Student: The target is the melibiose operon regulatory protein from Enterococcus, with this sequence: MRHWHKEIEITYVAKGKVDSYFIEGKNYTVNEGEAVFVNPFEIHGIRNIKETSYPDSVLTIIFPTPWIEKYFPDIAKFRINQSKISQESVTKKQYAMFISELDSLFELVKKPVDRINNVMITASLLKLLGMYVKEFAIEQAENSSHLLDEKIYKILDYIHKNSDQRLKISMIADEFYLSEGYLSRYFNSKVGVSIISYLELIRSYQAIQLIRETDRTIEEIALETGFASTKSLNKTLKKYYNQTAKFFR

The starting design is a 63-residue minibinder: MSYIEEILSKLPPDQKKKVEEGHEKGVEVFVKIIEGGKIYYLPYVFDDKGEDAHSYLVILPFI

The two are predicted to dock like this:
């Protein structure tokens, strides 16, 4: 699902590949042994939930800004300009050291939860953060920091808060003083999917959670999550997951 | 809604409270693994003193 957050994110493909990783209007193929960075407030998401090859081993790390600031108080001045980390985008030494550390962390987090493993994981996270700042992040030039003021983030927040209600494109356009035509083009350019598709994704995600966690009927869940009917919910689940609601029960 | 709501919905009540508090305080590093047709969620929460970190494991089918 396409979303954004205020945290820095790293995704590493340990085995297989991710065919389409969306970041800020671009789609990346992330091959085995490659990683991507997501800056704060960048819209991102993985499209391919139903790859036929199962062996995709993927690690994702999300670092909260307050935690980073304990070590690097000026981190907000820094940004990744090249989202994909590959042998072509950095020096061979930088690549090898960073990917080796990601691979080591991937193995550590699969071990049983205990105090010693948690110390080792903490050390790995700090080393990754240090390499992030030292080797990859670049201090931003002035006039680059209007991301929170962009209308798209307010539109996404509005859609998310109202997803369980009857929400038409005209209502969103009116809320933000935009024409429907402009809103549709603007949203697609920033998010990479239509507003209707984005709303379907949010609603289907919420419905799947309720299906798995409650004894409510599929009809009740469909209406509570903003679908018109069970038929509408199942159509959306087939579109994005190739499954009906019963599968998640 | 953020990734945190997904994780919180799958944790036992006592763990949910600890992870929620860590997230609100900004002392939670989130780690996710996809492997073997499963998703492993590991919220990695540092205590108030910053001396120890705790992880909580949630495993879901990948779909």
């Amino acid at each position: 699902m396409r979303h954004w957050h205020k945290e820095i994110e790293i995704t590493y493909v340990a085995k297989g590949k991710v065919d389409s990783y969306f970041i800020e209007g671009k789609n990346y193929t992330v091959n085995e042994g490659e990683a991507v960075f997501v800056n704060p407030f960048e819209i991102h998401g993985i499209r391919n939930i139903k790859e036929t090859s199962y062996p995709d081993s993927v690690l994702t790390i999300i670092f909260p800004t307050p935690w980073i600031e304990k070590y690097f108080p000026d981190i907000a001045k820094f940004r990744i300009n090249q989202s994909k980390i590959s042998q072509e985008s950095v020096t061979k030494k930088q690549y090898a050291m960073f990917i080796s550390e990601l691979d080591s962390l991937f193995e550590l987090v699969k071990k049983p939860v205990d105090r010693i493993n948690n110390v080792m994981i903490t050390a790995s996270l700090l080393k990754l953060l240090g390499m992030y700042v030292k080797e990859f992040a670049i201090e931003q030039a002035e006039n680059s920091s209007h991301l929170l003021d962009e209308k798209i983030y307010k539109i996404l927040d509005y859609i998310h808060k109202n997803s369980d209600q009857r929400l038409k494109i005209s209502m969103i356009a009116d809320e933000f003083y935009l024409s429907e035509g402009y809103l549709s083009r603007y949203f697609n350019s920033k998010v990479g999917v239509s507003i209707i598709s984005y709303l379907e994704l949010i609603r289907s995600y919420q419905a799947i959670q309720l299906i798995r966690e409650t004894d409510r009927t599929i009809e009740e869940i469909a209406l509570e999550t903003g679908f018109a009917s069970t038929k509408s919910l199942n159509k959306t689940l087939k579109k994005y997951y190739n499954q009906t609601a019963k599968f998640f029960r | 809604m953020s990734y945190i709501e997904e994780i919180l919905s799958k944790l036992p009540p006592d763990q949910k409270k600890k992870v929620e508090e860590g997230h609100e305080k900004g002392v939670e590093v989130f780690v996710k693994i996809i492997e073997g047709g499963k998703i492993y969620y590991l919220p990695y929460v540092f205590d108030d003193k910053g001396e120890d970190a705790h992880s909580y494991l949630v495993i879901l089918p990948f779909i």

How does it sit on the target?

Tutor: Its first strand pairs with a target strand, with backbone hydrogen bonds from binder Phe30, Lys32 and Ile34 to target Ile62, Thr60 and Val58. Side chains from its first two strands rest against target helices carrying Trp67, Phe106, Val109 and Leu125. All structures and changes in binding here are computed, not measured.

Student: Should the variant with glutamate in place of Ala53 be considered a downgrade from the start?

Tutor: Yes, a predicted downgrade. Ala53, in the binder's third strand, hydrogen-bonds through its backbone to target Asn118. The variant cannot be placed reliably, so it is only an inference that a larger, charged side chain fits poorly here.

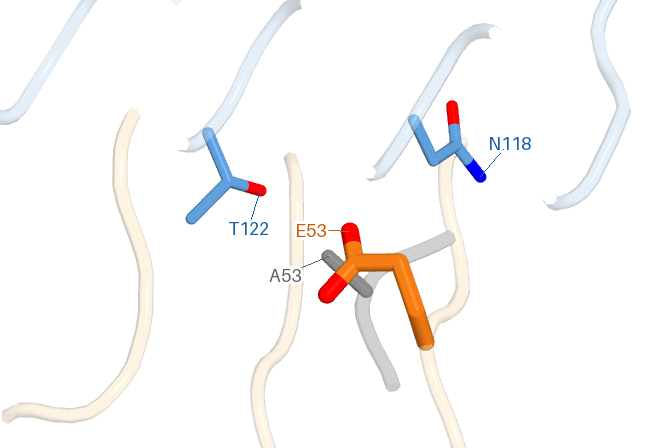
Glutamate in place of Ala53 near target Asn118 and Thr122, with the old side chain gray, the new one orange and target residues blue. Throughout, dashed lines are the polar contacts of just the one model drawn; the text goes by what most predictions agree on, which may be fewer bonds.

Student: Would alanine in place of Met1 help or hurt the interaction?

Tutor: It is predicted to hurt. The binder's first residue lies against target His160 and makes a backbone hydrogen bond to it. With alanine the binding geometry is uncertain, perhaps because a methyl group offers too little surface.

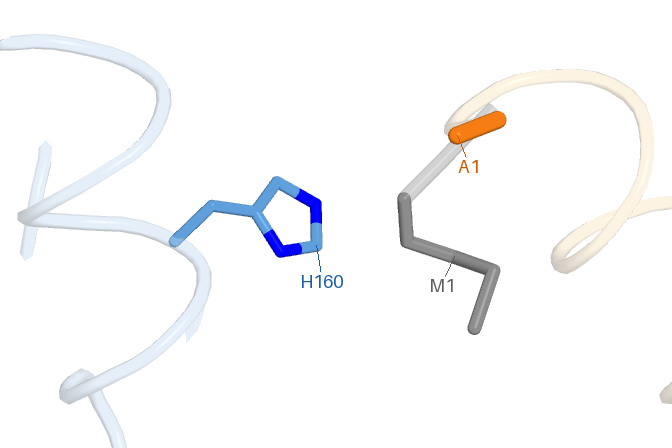
Alanine in place of Met1, overlaid on the earlier design's pose beside target His160.

Student: Does threonine in place of Val31 leave binding intact?

Tutor: No, it severely impairs predicted binding. Val31, on the binder's first strand, touches target Val109, and the variant has no dependable pose. Threonine is similar in shape but trades a methyl for a hydroxyl, which is probably costly to bury against a nonpolar neighbor.

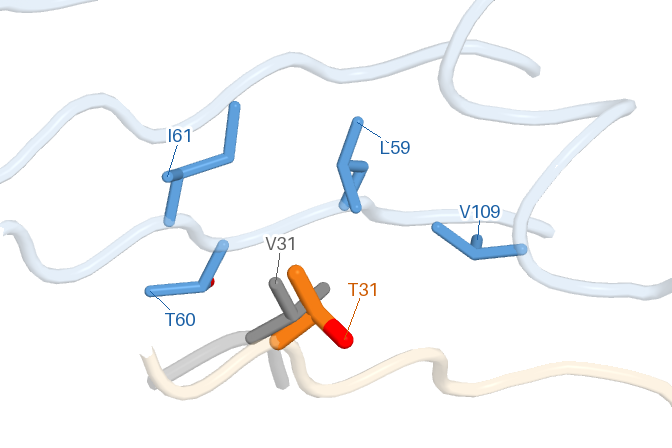
Threonine in place of Val31, with target Leu59, Thr60, Ile61 and Val109.

Student: Does histidine in place of Met1 raise, lower or preserve binding?

Tutor: It lowers predicted binding. Histidine still touches target His160 and reaches target Trp4, but the backbone hydrogen bond is gone. A polar ring may be a poor substitute for methionine's greasy chain.

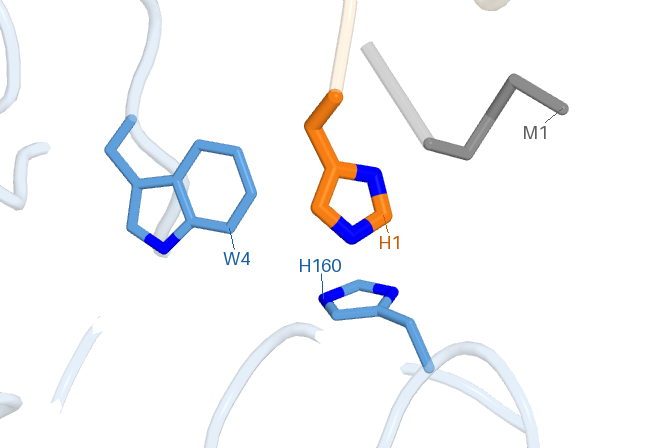
Histidine in place of Met1, with target Trp4 and His160.

Student: With arginine in place of Glu35, does the binder hold more tightly or more loosely?

Tutor: Far more loosely, by prediction, so the start remains the incumbent. Glu35, on the first strand, hydrogen-bonds to target Ser57, leans on Phe106 and forms a salt bridge with Lys110. The arginine variant cannot be positioned with confidence; reversing the charge likely turns that attraction into repulsion.

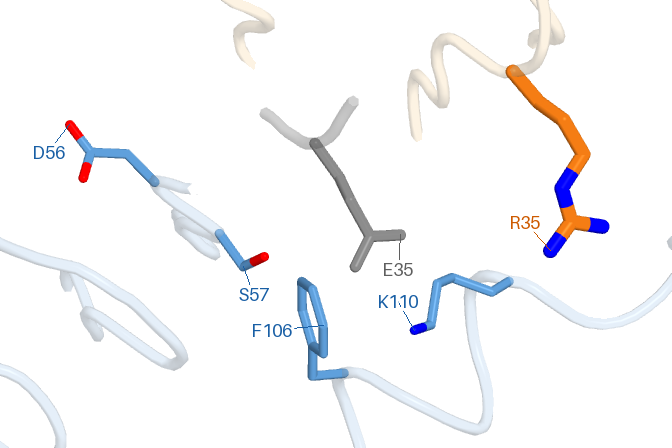
Arginine in place of Glu35, overlaid on the earlier design's pose with target Asp56, Ser57, Phe106 and Lys110.

Student: Describe the change in predicted affinity with leucine in place of Glu28.

Tutor: Predicted affinity rises sharply, and this variant becomes the incumbent. Both side chains, on the first strand, only graze target Ile62 and Pro64, so direct contacts do not explain it. Elsewhere, binder Tyr3 gains packing with target His5 and Glu7 and a hydrogen bond to the latter, while binder Val29 loses target Phe63. Removing a charge beside nonpolar residues may help the strand settle.

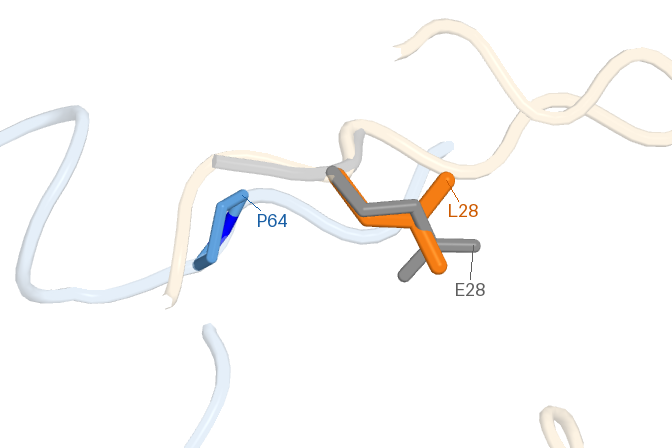
Leucine in place of Glu28, beside target Pro64.

Student: Is leucine in place of Phe62 a downgrade from that incumbent?

Tutor: No, a predicted upgrade, carried forward along with Leu28. In the binder's tail, phenylalanine lies against target Tyr54, whereas leucine just brushes target Arg212. Binder Val29 regains target Phe63 and binder Lys32 packs against target Thr60, while binder Glu35 loses its packing with target Lys110. The benefit may come from these small adjustments.

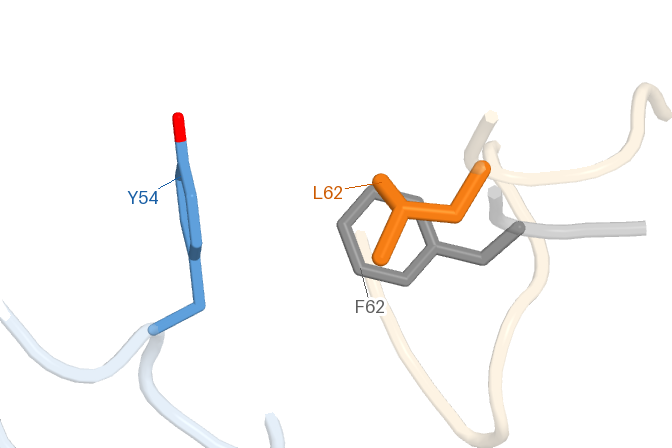
Leucine in place of Phe62, beside target Tyr54.

Student: Would tyrosine in place of Val29 help or hurt?

Tutor: It is expected to hurt badly. Val29, on the first strand, nestles among target Phe63, Pro64, Trp67 and Leu125. No trustworthy pose emerges with tyrosine, which suggests this hydrophobic pocket cannot take a large ring with a polar tip.

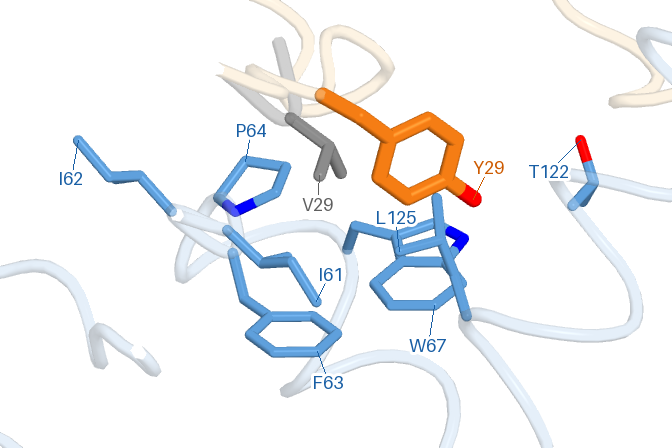
Tyrosine in place of Val29, among target residues including Phe63, Pro64, Trp67 and Leu125.

Student: Does valine in place of Phe30 leave binding intact?

Tutor: Yes, predicted binding is essentially untouched, and the incumbent stays. Valine keeps both the backbone hydrogen bond and the packing with target Ile62, while some contacts elsewhere come and go. It suits strands well, and the pairing apparently needs no aromatic ring here.

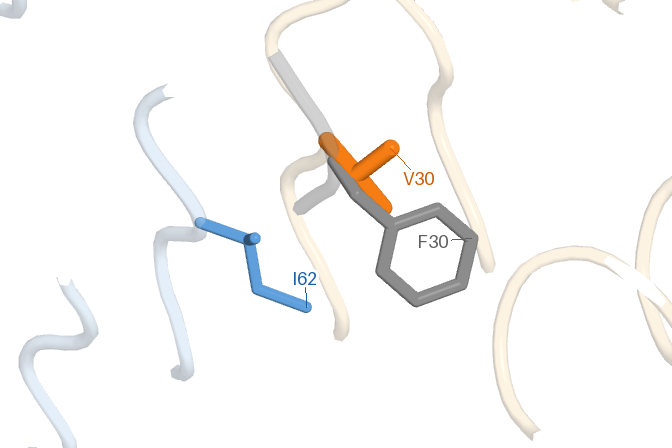
Valine in place of Phe30, beside target Ile62.

Student: Indicate whether isoleucine in place of Phe46 raises, lowers or preserves binding.

Tutor: It lowers computed binding. Phe46, on the second strand, spans target Trp67 and Thr122, but isoleucine reaches only Trp67. Among other shifts, binder Val29 and Ile33 lose target Phe63 and Leu59, respectively. The broad ring probably fills this space better than a shorter, branched side chain.

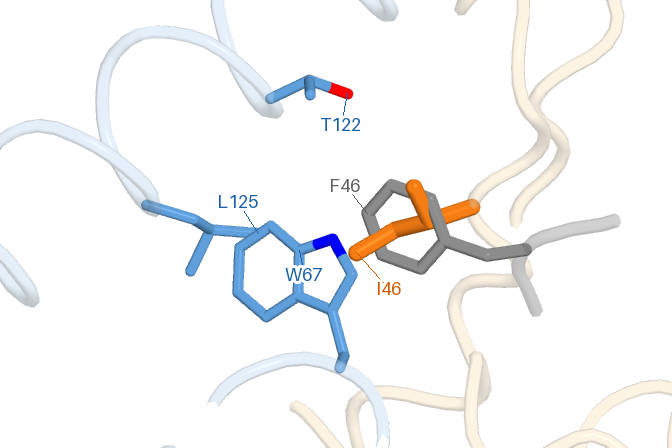
Isoleucine in place of Phe46, with target Trp67, Thr122 and Leu125.

Student: Does the variant with alanine in place of Tyr3 bind more tightly or more loosely than the incumbent?

Tutor: More loosely, as modelled. From the binder's first helix, Tyr3 touches target His5, Glu7 and Ile62 and hydrogen-bonds to Glu7. Alanine makes no lasting contact, so losing the ring and its hydroxyl is the likely cost.

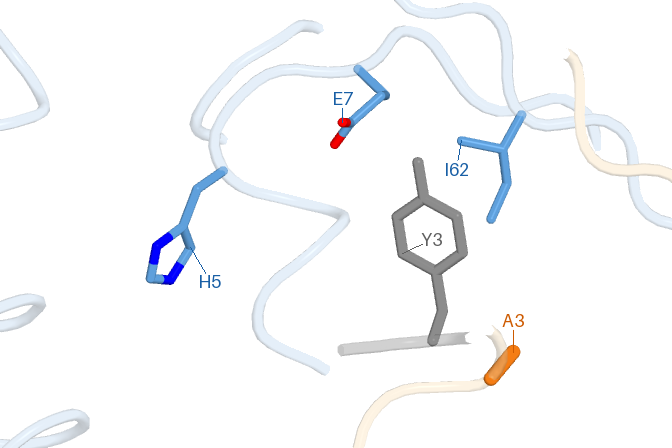
Alanine in place of Tyr3, with target His5, Glu7 and Ile62.

Student: How does predicted affinity change with phenylalanine in place of Met1?

Tutor: Predicted affinity holds steady, so methionine stays. In the incumbent it now rests on target Tyr205; phenylalanine keeps that contact and adds His160 and the target's own Met1. Given the alanine and histidine results, a large nonpolar side chain seems to suffice, and extra contacts bring no evident gain.

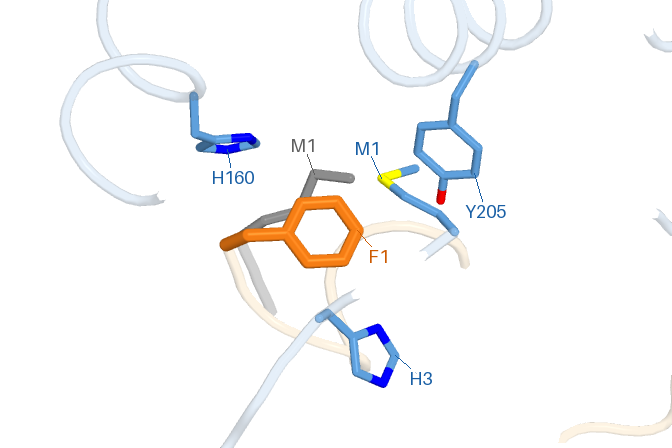
Phenylalanine in place of binder Met1, with target Met1, His3, His160 and Tyr205.

Student: Should isoleucine in place of Asp52 count as a downgrade?

Tutor: No, it is a predicted upgrade and gives the new incumbent. Aspartate in this binder loop has no stable partner on the target, while isoleucine packs against target Asn118. Binder Tyr44 gains target Val109 but loses its hydrogen bond to the Asn118 backbone, and some other contacts also lapse. The added nonpolar packing plausibly outweighs those losses.

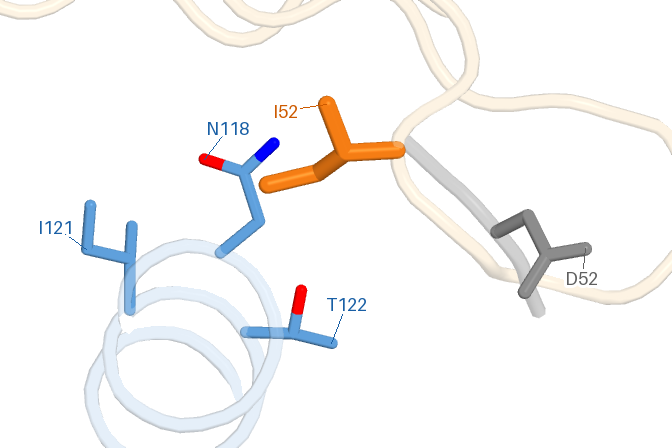
Isoleucine in place of Asp52, with target Asn118, Ile121 and Thr122.

Student: Would methionine in place of Leu28 help or hurt?

Tutor: Neither, really, in the prediction, so leucine is kept. Methionine skims target Ile62 and Pro64 just as leucine does. That fits the idea that shedding glutamate's charge matters more than the exact nonpolar shape.

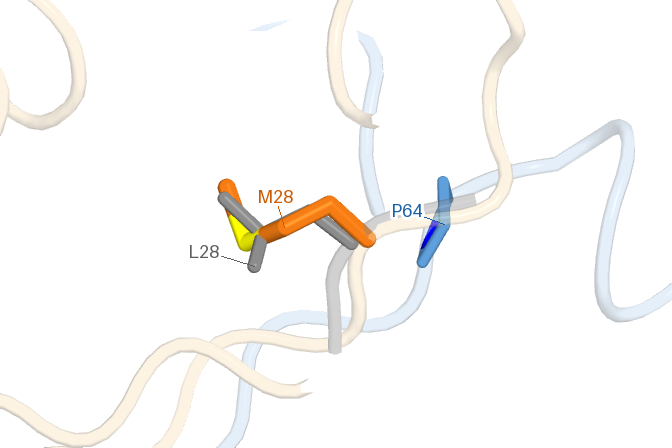
Methionine in place of Leu28, beside target Pro64.

Student: Does asparagine in place of Lys49 leave binding intact?

Tutor: Yes, predicted binding is about the same, and the incumbent stands. Neither residue in this binder loop keeps contact with the target, which is probably why the charge matters little.

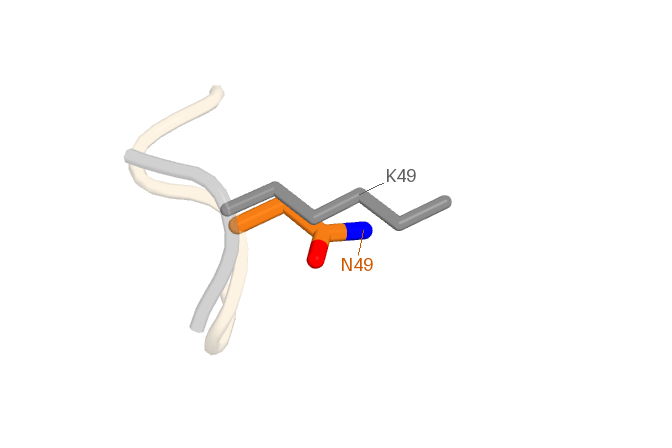
Asparagine in place of Lys49, with no target residue close enough to be drawn.

Student: Which design is best overall?

Tutor: The one with leucine in place of Glu28, isoleucine in place of Asp52 and leucine in place of Phe62. It is predicted to bind far better than the start, with a confidently modelled interface in which binder Leu62 now rests on target Tyr54.

Its sequence is: MSYIEEILSKLPPDQKKKVEEGHEKGVLVFVKIIEGGKIYYLPYVFDDKGEIAHSYLVILPLI

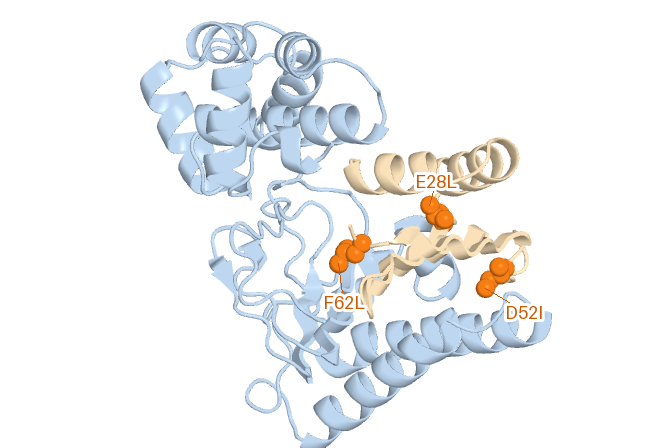
The final complex, with the target pale blue, the binder pale orange and the side chains that differ from the start as orange spheres.

Student: What does this target want from a binder?

Tutor: The predictions favor a strand paired with target Val58, Thr60 and Ile62, carrying compact nonpolar side chains: binder Val29 against target Trp67 and Leu125, and binder Val31 and Ile33 against target Val109. Around it, they favor an acid at binder position 35 for target Lys110, an aromatic ring at 46 for target Trp67 and Thr122, and tyrosine at 3 for target Glu7.

At the edges, they prefer nonpolar residues to acids at binder positions 28 and 52, leucine to phenylalanine at 62, and something large and nonpolar at 1. Positions 30 and 49 tolerate the mutations tried. They argue against bulk at 29, polarity at 31, positive charge at 35, glutamate at 53, and removing the rings at 3 and 46.